Biochemist: The target is an HK97 gp10 family phage protein from Nostocales.

Target sequence: MGKINIDLSKLNSVINKAFDVAVEAQAEAFQNAIVSDIWEWPRETLRQNSDVVSSPRDIYDTGELYDSLVISRTTNAAEYTWEADYAAIVHDGATTKSCTELPARPWTKVGLEECNASVIMQQQLNKYL

Starting minibinder: NFRLIVPFDYLRYQRKLKIIREQAVEQFEEGKASKEDVYYVADVLEEKERELSKQEPPTDEEKRQLEEARAKLAEVARELREAAEAQ

In silico complex, binder last:
Amino acid sequence: MGKINIDLSKLNSVINKAFDVAVEAQAEAFQNAIVSDIWEWPRETLRQNSDVVSSPRDIYDTGELYDSLVISRTTNAAEYTWEADYAAIVHDGATTKSCTELPARPWTKVGLEECNASVIMQQQLNKYL
Amino acid sequence: NFRLIVPFDYLRYQRKLKIIREQAVEQFEEGKASKEDVYYVADVLEEKERELSKQEPPTDEEKRQLEEARAKLAEVARELREAAEAQ
């Protein structure tokens, strides 16, 4: 067997910190995209309001989508799950049976454009090493 | 619900592999380790590369990052063998 001794304990600690920072920064970018006014609906809301609502609309005004985020970490990745039932329809859009188009509002694409987790992790590793 | 897997990059492997290469070469050059000891480290890295080659990641981005990690493992193993032979 080899006699080469490799001490990775300090590096592993730095890597784990960098990973956690990157996972959370990417989560923040996704959540900022959810609340962004770039998804502002051109039609006025008529549902639960007594009158026309002119305030900016995010993807979902109750915060259910935002609050439904669950993050699961694996060895080399993070899984971001929005557990709201309608999340996939909001993200990918749909065409109804009446041929009404529901637009895609892919907040994760925006979040990936605003935050590159690999770049952030590299920056954190450079900072500590 | 909606689910997205974001792979976290092969740079995690690059930093570990850089330290492994540096410490192995340093110990070899200082006479604390033999040529065969360096070959053993290279063998371990090549074994890890083979283990990764059997994984089938679920996304194209994970596939790309896995392939980059595999390439780096092979590269460092080759560099270690070359360093041991340069003596």

Structural biologist: All structures and outcomes here are computed, and none has been confirmed by experiment.

Biochemist: What do p.Val6Ile and p.Arg15Ala do to the binder?

Structural biologist: Val6, on its strand, touches target Phe30 and Tyr80 and pairs backbones with Ala78. Arg15, on its first helix, hydrogen-bonds to target Asn126 and touches Leu129. The pair is predicted to boost binding and becomes the baseline. Ile6 keeps target Ala78 and Tyr80, while Ala15 meets target Ile15 and Leu125. Nonpolar side chains may suit these greasy surfaces, though neither swap can be credited alone.

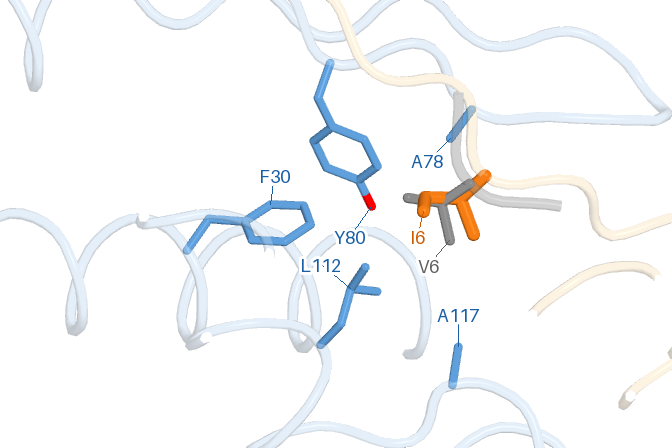
The p.Val6Ile swap, old side chain gray and new orange, with target residues including Phe30, Ala78 and Tyr80 in blue. Each close-up shows one of several predicted models, with close polar atoms joined by dashes; only those that persist from model to model count as bonds in the text.

Biochemist: What about p.Gln27Val?

Structural biologist: Gln27, in the first helix, lies against target Ile4 and hydrogen-bonds to the backbone of Asn5. This mutant is expected to be a weaker binder, so the baseline stays. No reliable pose emerges, but valine's side chain cannot make that bond, which may matter.

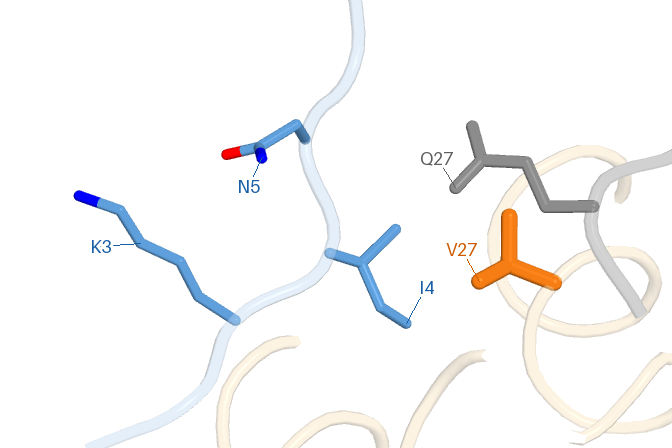
The p.Gln27Val swap beside target Lys3, Ile4 and Asn5.

Biochemist: And p.Asp9Asn?

Structural biologist: Asp9, early in the first helix, touches target Asn76 and shares a backbone hydrogen bond with it. The swap is predicted to boost binding and is carried forward. Asn9 drops the charge and still touches that residue, without the bond. The contacts don't explain the gain.

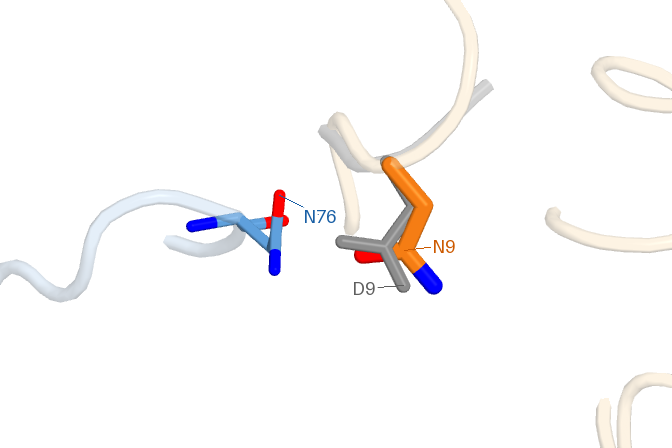
The p.Asp9Asn swap beside target Asn76.

Biochemist: Suppose p.Gln27Val comes with p.Asp37Arg.

Structural biologist: Gln27 and the second helix's Asp37 both touch target Ile4, and Gln27 bonds to target Asn5. Together the swaps are predicted to diminish binding sharply, and both are dropped. Val27 has no lasting contact, Arg37 bonds to the backbone of target Gly2, and binder Ile19 loses target Leu8. The hold on the target's N-terminal stretch probably loosens.

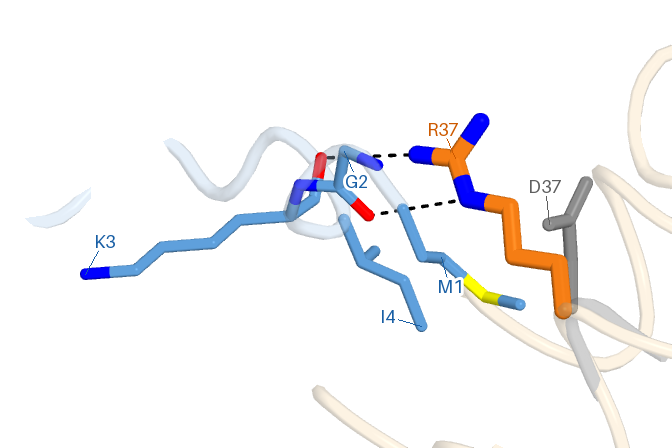
The p.Asp37Arg swap near target Met1 through Ile4, with the old binder overlaid on the new pose.

Biochemist: How do p.Ile5Asn and p.Phe8Met fare?

Structural biologist: Strand residue Ile5 rests on target Glu79. Phe8, in the following loop, nestles among target residues including Phe19, Val23 and Met121. Predicted binding is about the same, so the baseline stands. Asn5 only grazes the target, while Met8 keeps target Phe19 and Met121, suggesting that another hydrophobic side chain can serve there.

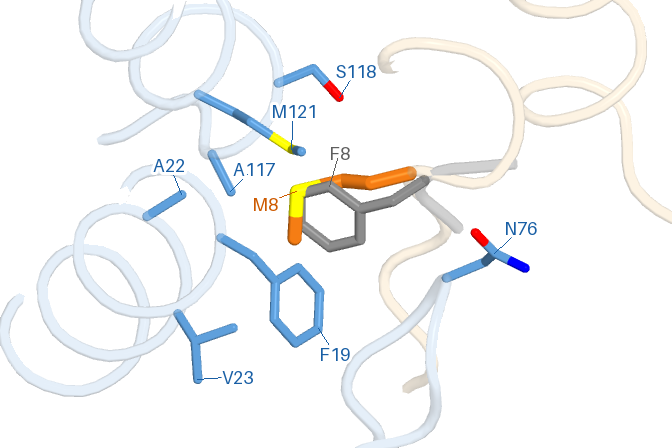
The p.Phe8Met swap among target Phe19, Ala22, Val23 and Met121.

Biochemist: What of p.Phe2Arg, p.Ile6Trp and p.Gln23Lys together?

Structural biologist: On the strand, Phe2 sits among target Trp82, His91 and Trp107, and Ile6 now touches target Gln26, Phe30 and Tyr80. Gln23, in the first helix, touches target Ile6 and bonds to the backbone of Asp7. The mutant is expected to be a much weaker binder and is discarded. It has no trustworthy pose. A charge among aromatics or crowding by tryptophan could contribute, but the cause isn't isolated.

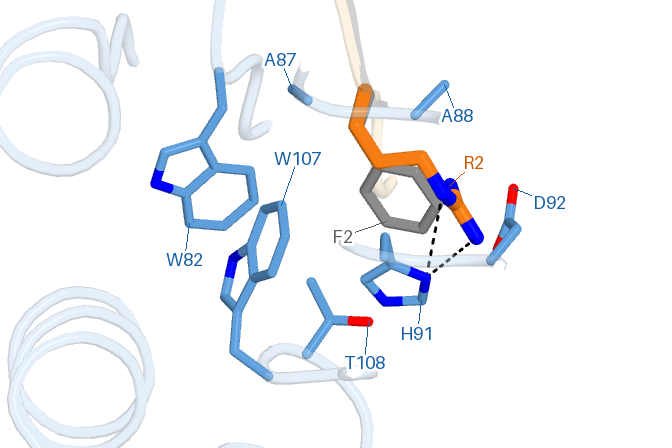
The p.Phe2Arg swap with target Trp82, His91 and Trp107.

Biochemist: And p.Ala33Trp?

Structural biologist: Ala33, in a binder loop, touches target Ile4. The swap is predicted to diminish binding and isn't kept. Trp33 reaches target Ile4 and Ile6, but binder Ala24 loses target Ile4 and binder Gln27 loses its bond to target Asn5. The bulky ring seems to disturb its neighbours.

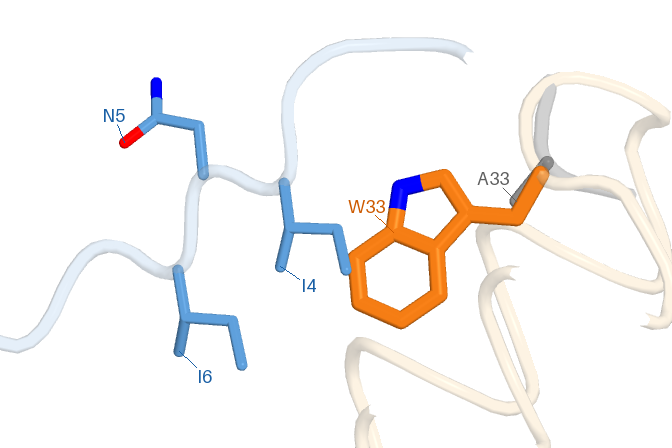
The p.Ala33Trp swap near target Ile4, Asn5 and Ile6, with the old binder overlaid on the new pose.

Biochemist: What happens with p.Arg3Lys?

Structural biologist: Strand residue Arg3 forms a salt bridge with target Glu79. Binding is predicted to hold steady, and the baseline keeps arginine. Lys3 lies against target Thr81 instead, so the bridge appears dispensable.

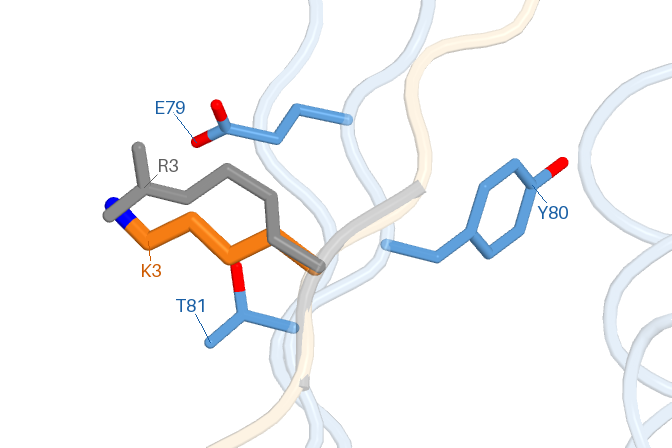
The p.Arg3Lys swap beside target Glu79, Tyr80 and Thr81.

Biochemist: Take p.Leu4Phe, p.Leu11Met, p.Lys18Tyr and p.Tyr40Asn.

Structural biologist: Leu4, on the strand, touches target Phe30 and Thr108. In the first helix, Leu11 meets target Ser118 and Met121, and Lys18 meets target Leu129. Tyr40, in the second, has no stable partner. The mutant is expected to be a comparable binder and is set aside. Phe4 adds target Leu112, Met11 trades target Ser118 for Gln122, and the other two change no contacts. Binder Phe2 loses target Thr108, so gains and losses may cancel.

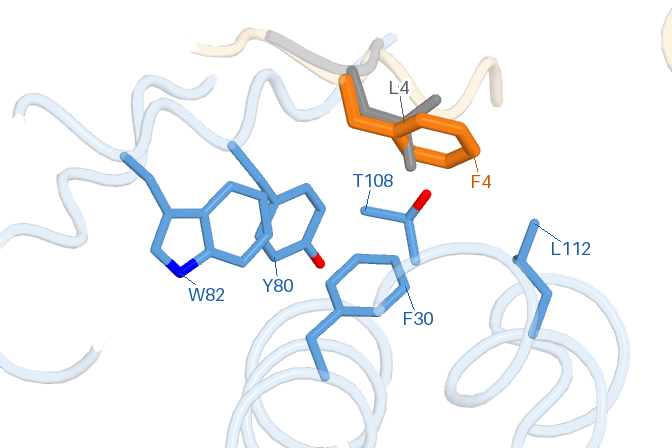
The p.Leu4Phe swap among target Phe30, Tyr80, Thr108 and Leu112.

Biochemist: How about p.Gln23Tyr, p.Ala33Gln and p.Tyr40Gln?

Structural biologist: Gln23 bonds to target Asp7, Ala33 touches target Ile4, and Tyr40 holds nothing consistently. This set is predicted to diminish binding, leaving the baseline in place. Tyr23 and Gln33 bond to the target backbone at Asn5 and Lys3 respectively, while Gln40 only brushes the target. Binder Ala24 and Gln27 lose target Ile4, so the new bonds may not repay the lost packing.

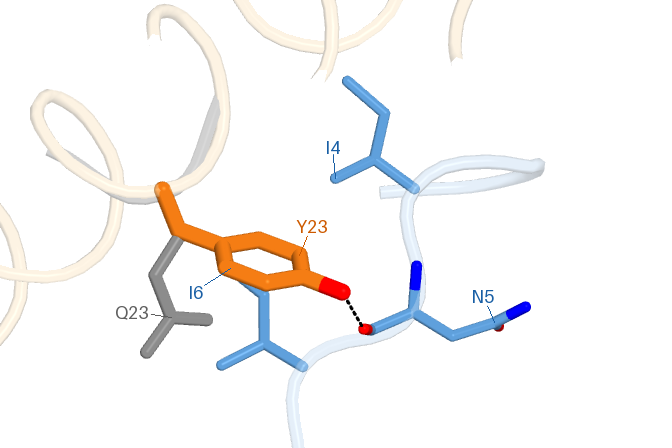
The p.Gln23Tyr swap near target Ile4, Asn5 and Ile6, with the old binder overlaid on the new pose.

Biochemist: And p.Ile6Val with p.Gln27Arg and p.Asp37Val?

Structural biologist: Binder Ile6 contacts target Gln26, Phe30 and Tyr80, while Gln27 and Asp37 lie against target Ile4. A far weaker binder is expected, and nothing is kept. The pose is too uncertain to interpret, though every mutant replacing Gln27 falls behind, hinting that its bond to target Asn5 matters.

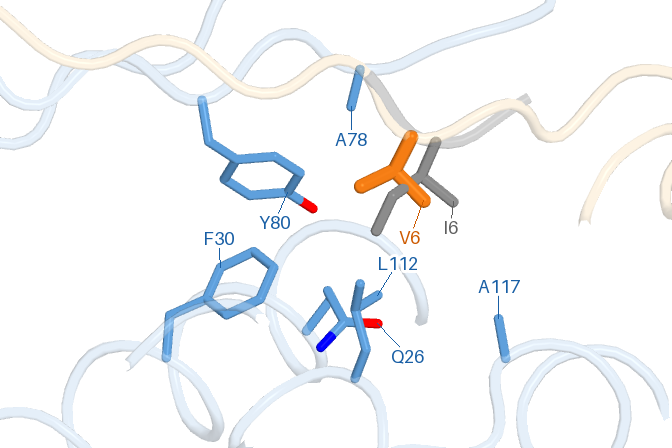
The p.Ile6Val swap with target Gln26, Phe30, Ala78 and Tyr80.

Biochemist: What do p.Asn1Lys, p.Gln14Trp and p.Lys16Met do?

Structural biologist: Asn1, at the binder's tip, touches target Thr81 and Glu83 and pairs backbones with Ala84. In the first helix, Gln14 skims target Gln122 and Lys16 touches target Leu11. Predicted binding hardly moves, so the baseline remains. Lys1 keeps the same contacts, Trp14 engages its partner more and Met16 less, perhaps an even trade.

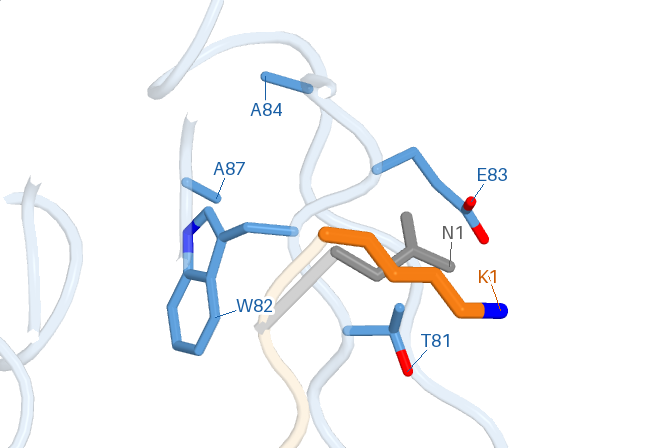
The p.Asn1Lys swap beside target Thr81, Glu83 and Ala84.

Biochemist: What about p.Phe2Thr?

Structural biologist: Phe2 pairs backbones with target Trp82 and fills the patch around Ala87, His91 and Trp107. The mutant is expected to bind about as well and isn't adopted. Thr2 keeps only the backbone bond and contact with target Ala87, suggesting that strand pairing matters more here than the ring.

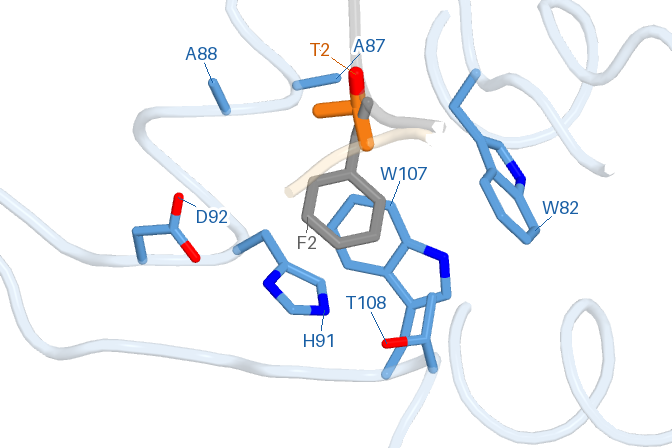
The p.Phe2Thr swap among target Trp82, Ala87, His91 and Trp107.

Biochemist: And p.Asn1Gln?

Structural biologist: Asn1 again has target Thr81, Glu83 and Ala84 as partners. No real change in binding is predicted, and asparagine stays. Gln1 makes the same contacts, probably because the hydrogen bond here needs only backbone atoms.

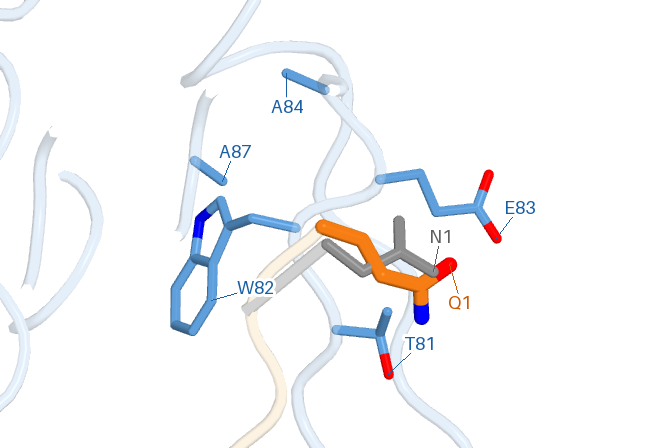
The p.Asn1Gln swap beside target Thr81, Glu83 and Ala84.

Biochemist: How do p.Asn9Asp, p.Lys16Gln and p.Glu62Asp fare?

Structural biologist: Asn9 touches target Asn76, Lys16 touches target Leu11, and Glu62, in the third helix, lacks a regular partner. The trio is predicted to boost binding greatly and becomes the baseline. Asp9 regains its backbone bond, Gln16 adds target Leu8 and a hydrogen bond to Asn12, and Asp62 bonds to target Asn116 and Ser118. Nearby, binder Thr59 and Glu61 engage target Asn116 and Val119 respectively. Since asparagine alone is favored at position 9 earlier, the other swaps are likelier contributors, though neither is isolated.

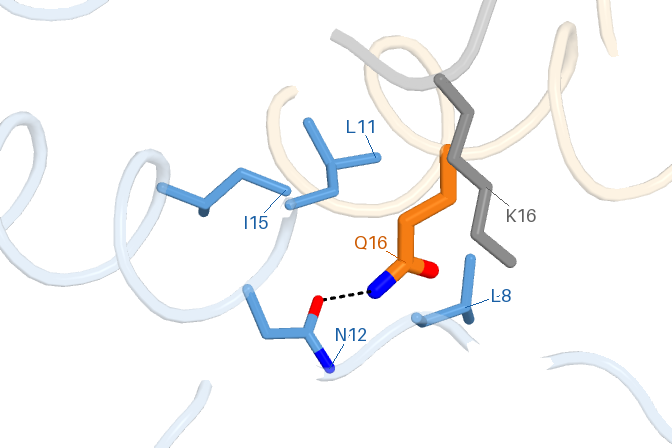
The p.Lys16Gln swap among target Leu8, Leu11, Asn12 and Ile15.

Biochemist: What of p.Phe8Leu, p.Tyr40Glu, p.Val44Leu and p.Pro58Leu?

Structural biologist: Phe8 contacts target Phe19, Val23, Ala117 and Met121. Tyr40 and Val44, in the second helix, make no persistent contact, and loop residue Pro58 grazes target Leu112. This mutant is expected to be a stronger binder and is kept. Binder Leu8 trades target Val23 for Ser118 and retains the backbone bond to Asn76; the other three have no lasting contact. Leucine may fit better, but the contacts don't settle the cause.

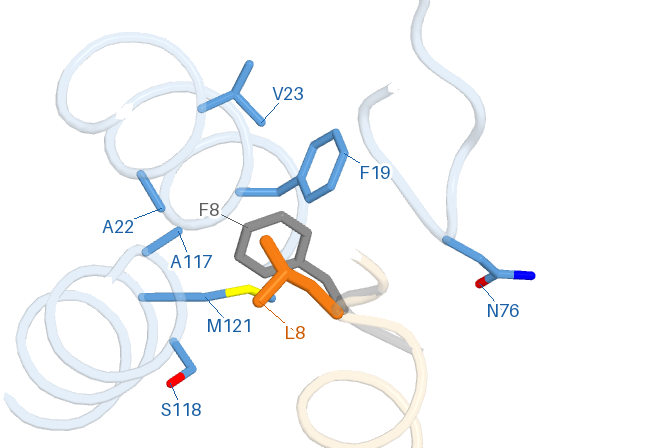
The p.Phe8Leu swap among target Phe19, Val23, Ser118 and Met121.

Biochemist: Which design is best overall?

Structural biologist: That one, which is expected to be a far stronger binder than the start. It carries p.Val6Ile, p.Phe8Leu, p.Arg15Ala, p.Lys16Gln, p.Tyr40Glu, p.Val44Leu, p.Pro58Leu and p.Glu62Asp, with Asp9 restored.

Its sequence: NFRLIIPLDYLRYQAQLKIIREQAVEQFEEGKASKEDVYEVADLLEEKERELSKQEPLTDEDKRQLEEARAKLAEVARELREAAEAQ

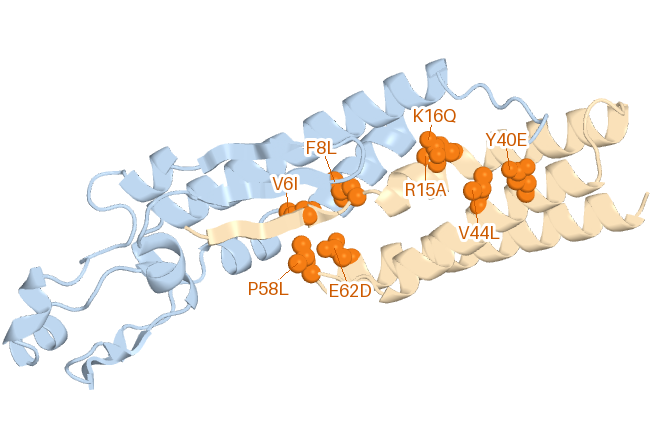
The final complex, target pale blue and binder pale orange, with side chains that differ from the start as orange spheres.

Biochemist: So what does this target want from a binder?

Structural biologist: The predictions favor a strand whose positions 2, 4 and 6 pair with the backbones of target Trp82, Tyr80 and Ala78. They favor hydrophobic side chains at 4 and 6 against target Phe30, and at 8 against target Phe19 and Met121. Binder positions 1 and 3 tolerate the swaps tried, and position 2 accepts threonine.

Along the binder's helices, the favored design has a small Ala15, with Gln16 bonding to target Asn12 and Asp62 to target Asn116 and Ser118, although each arrives alongside other swaps. The target's N-terminal stretch looks least forgiving: there the predictions favor binder Gln23 and Gln27 bonding to its backbone, with Ala33 and Asp37 against target Ile4. They argue against replacing Gln27 or adding bulk at 33 and, less certainly because the swaps are combined, against replacing Gln23 or Asp37, or placing arginine at 2 or tryptophan at 6.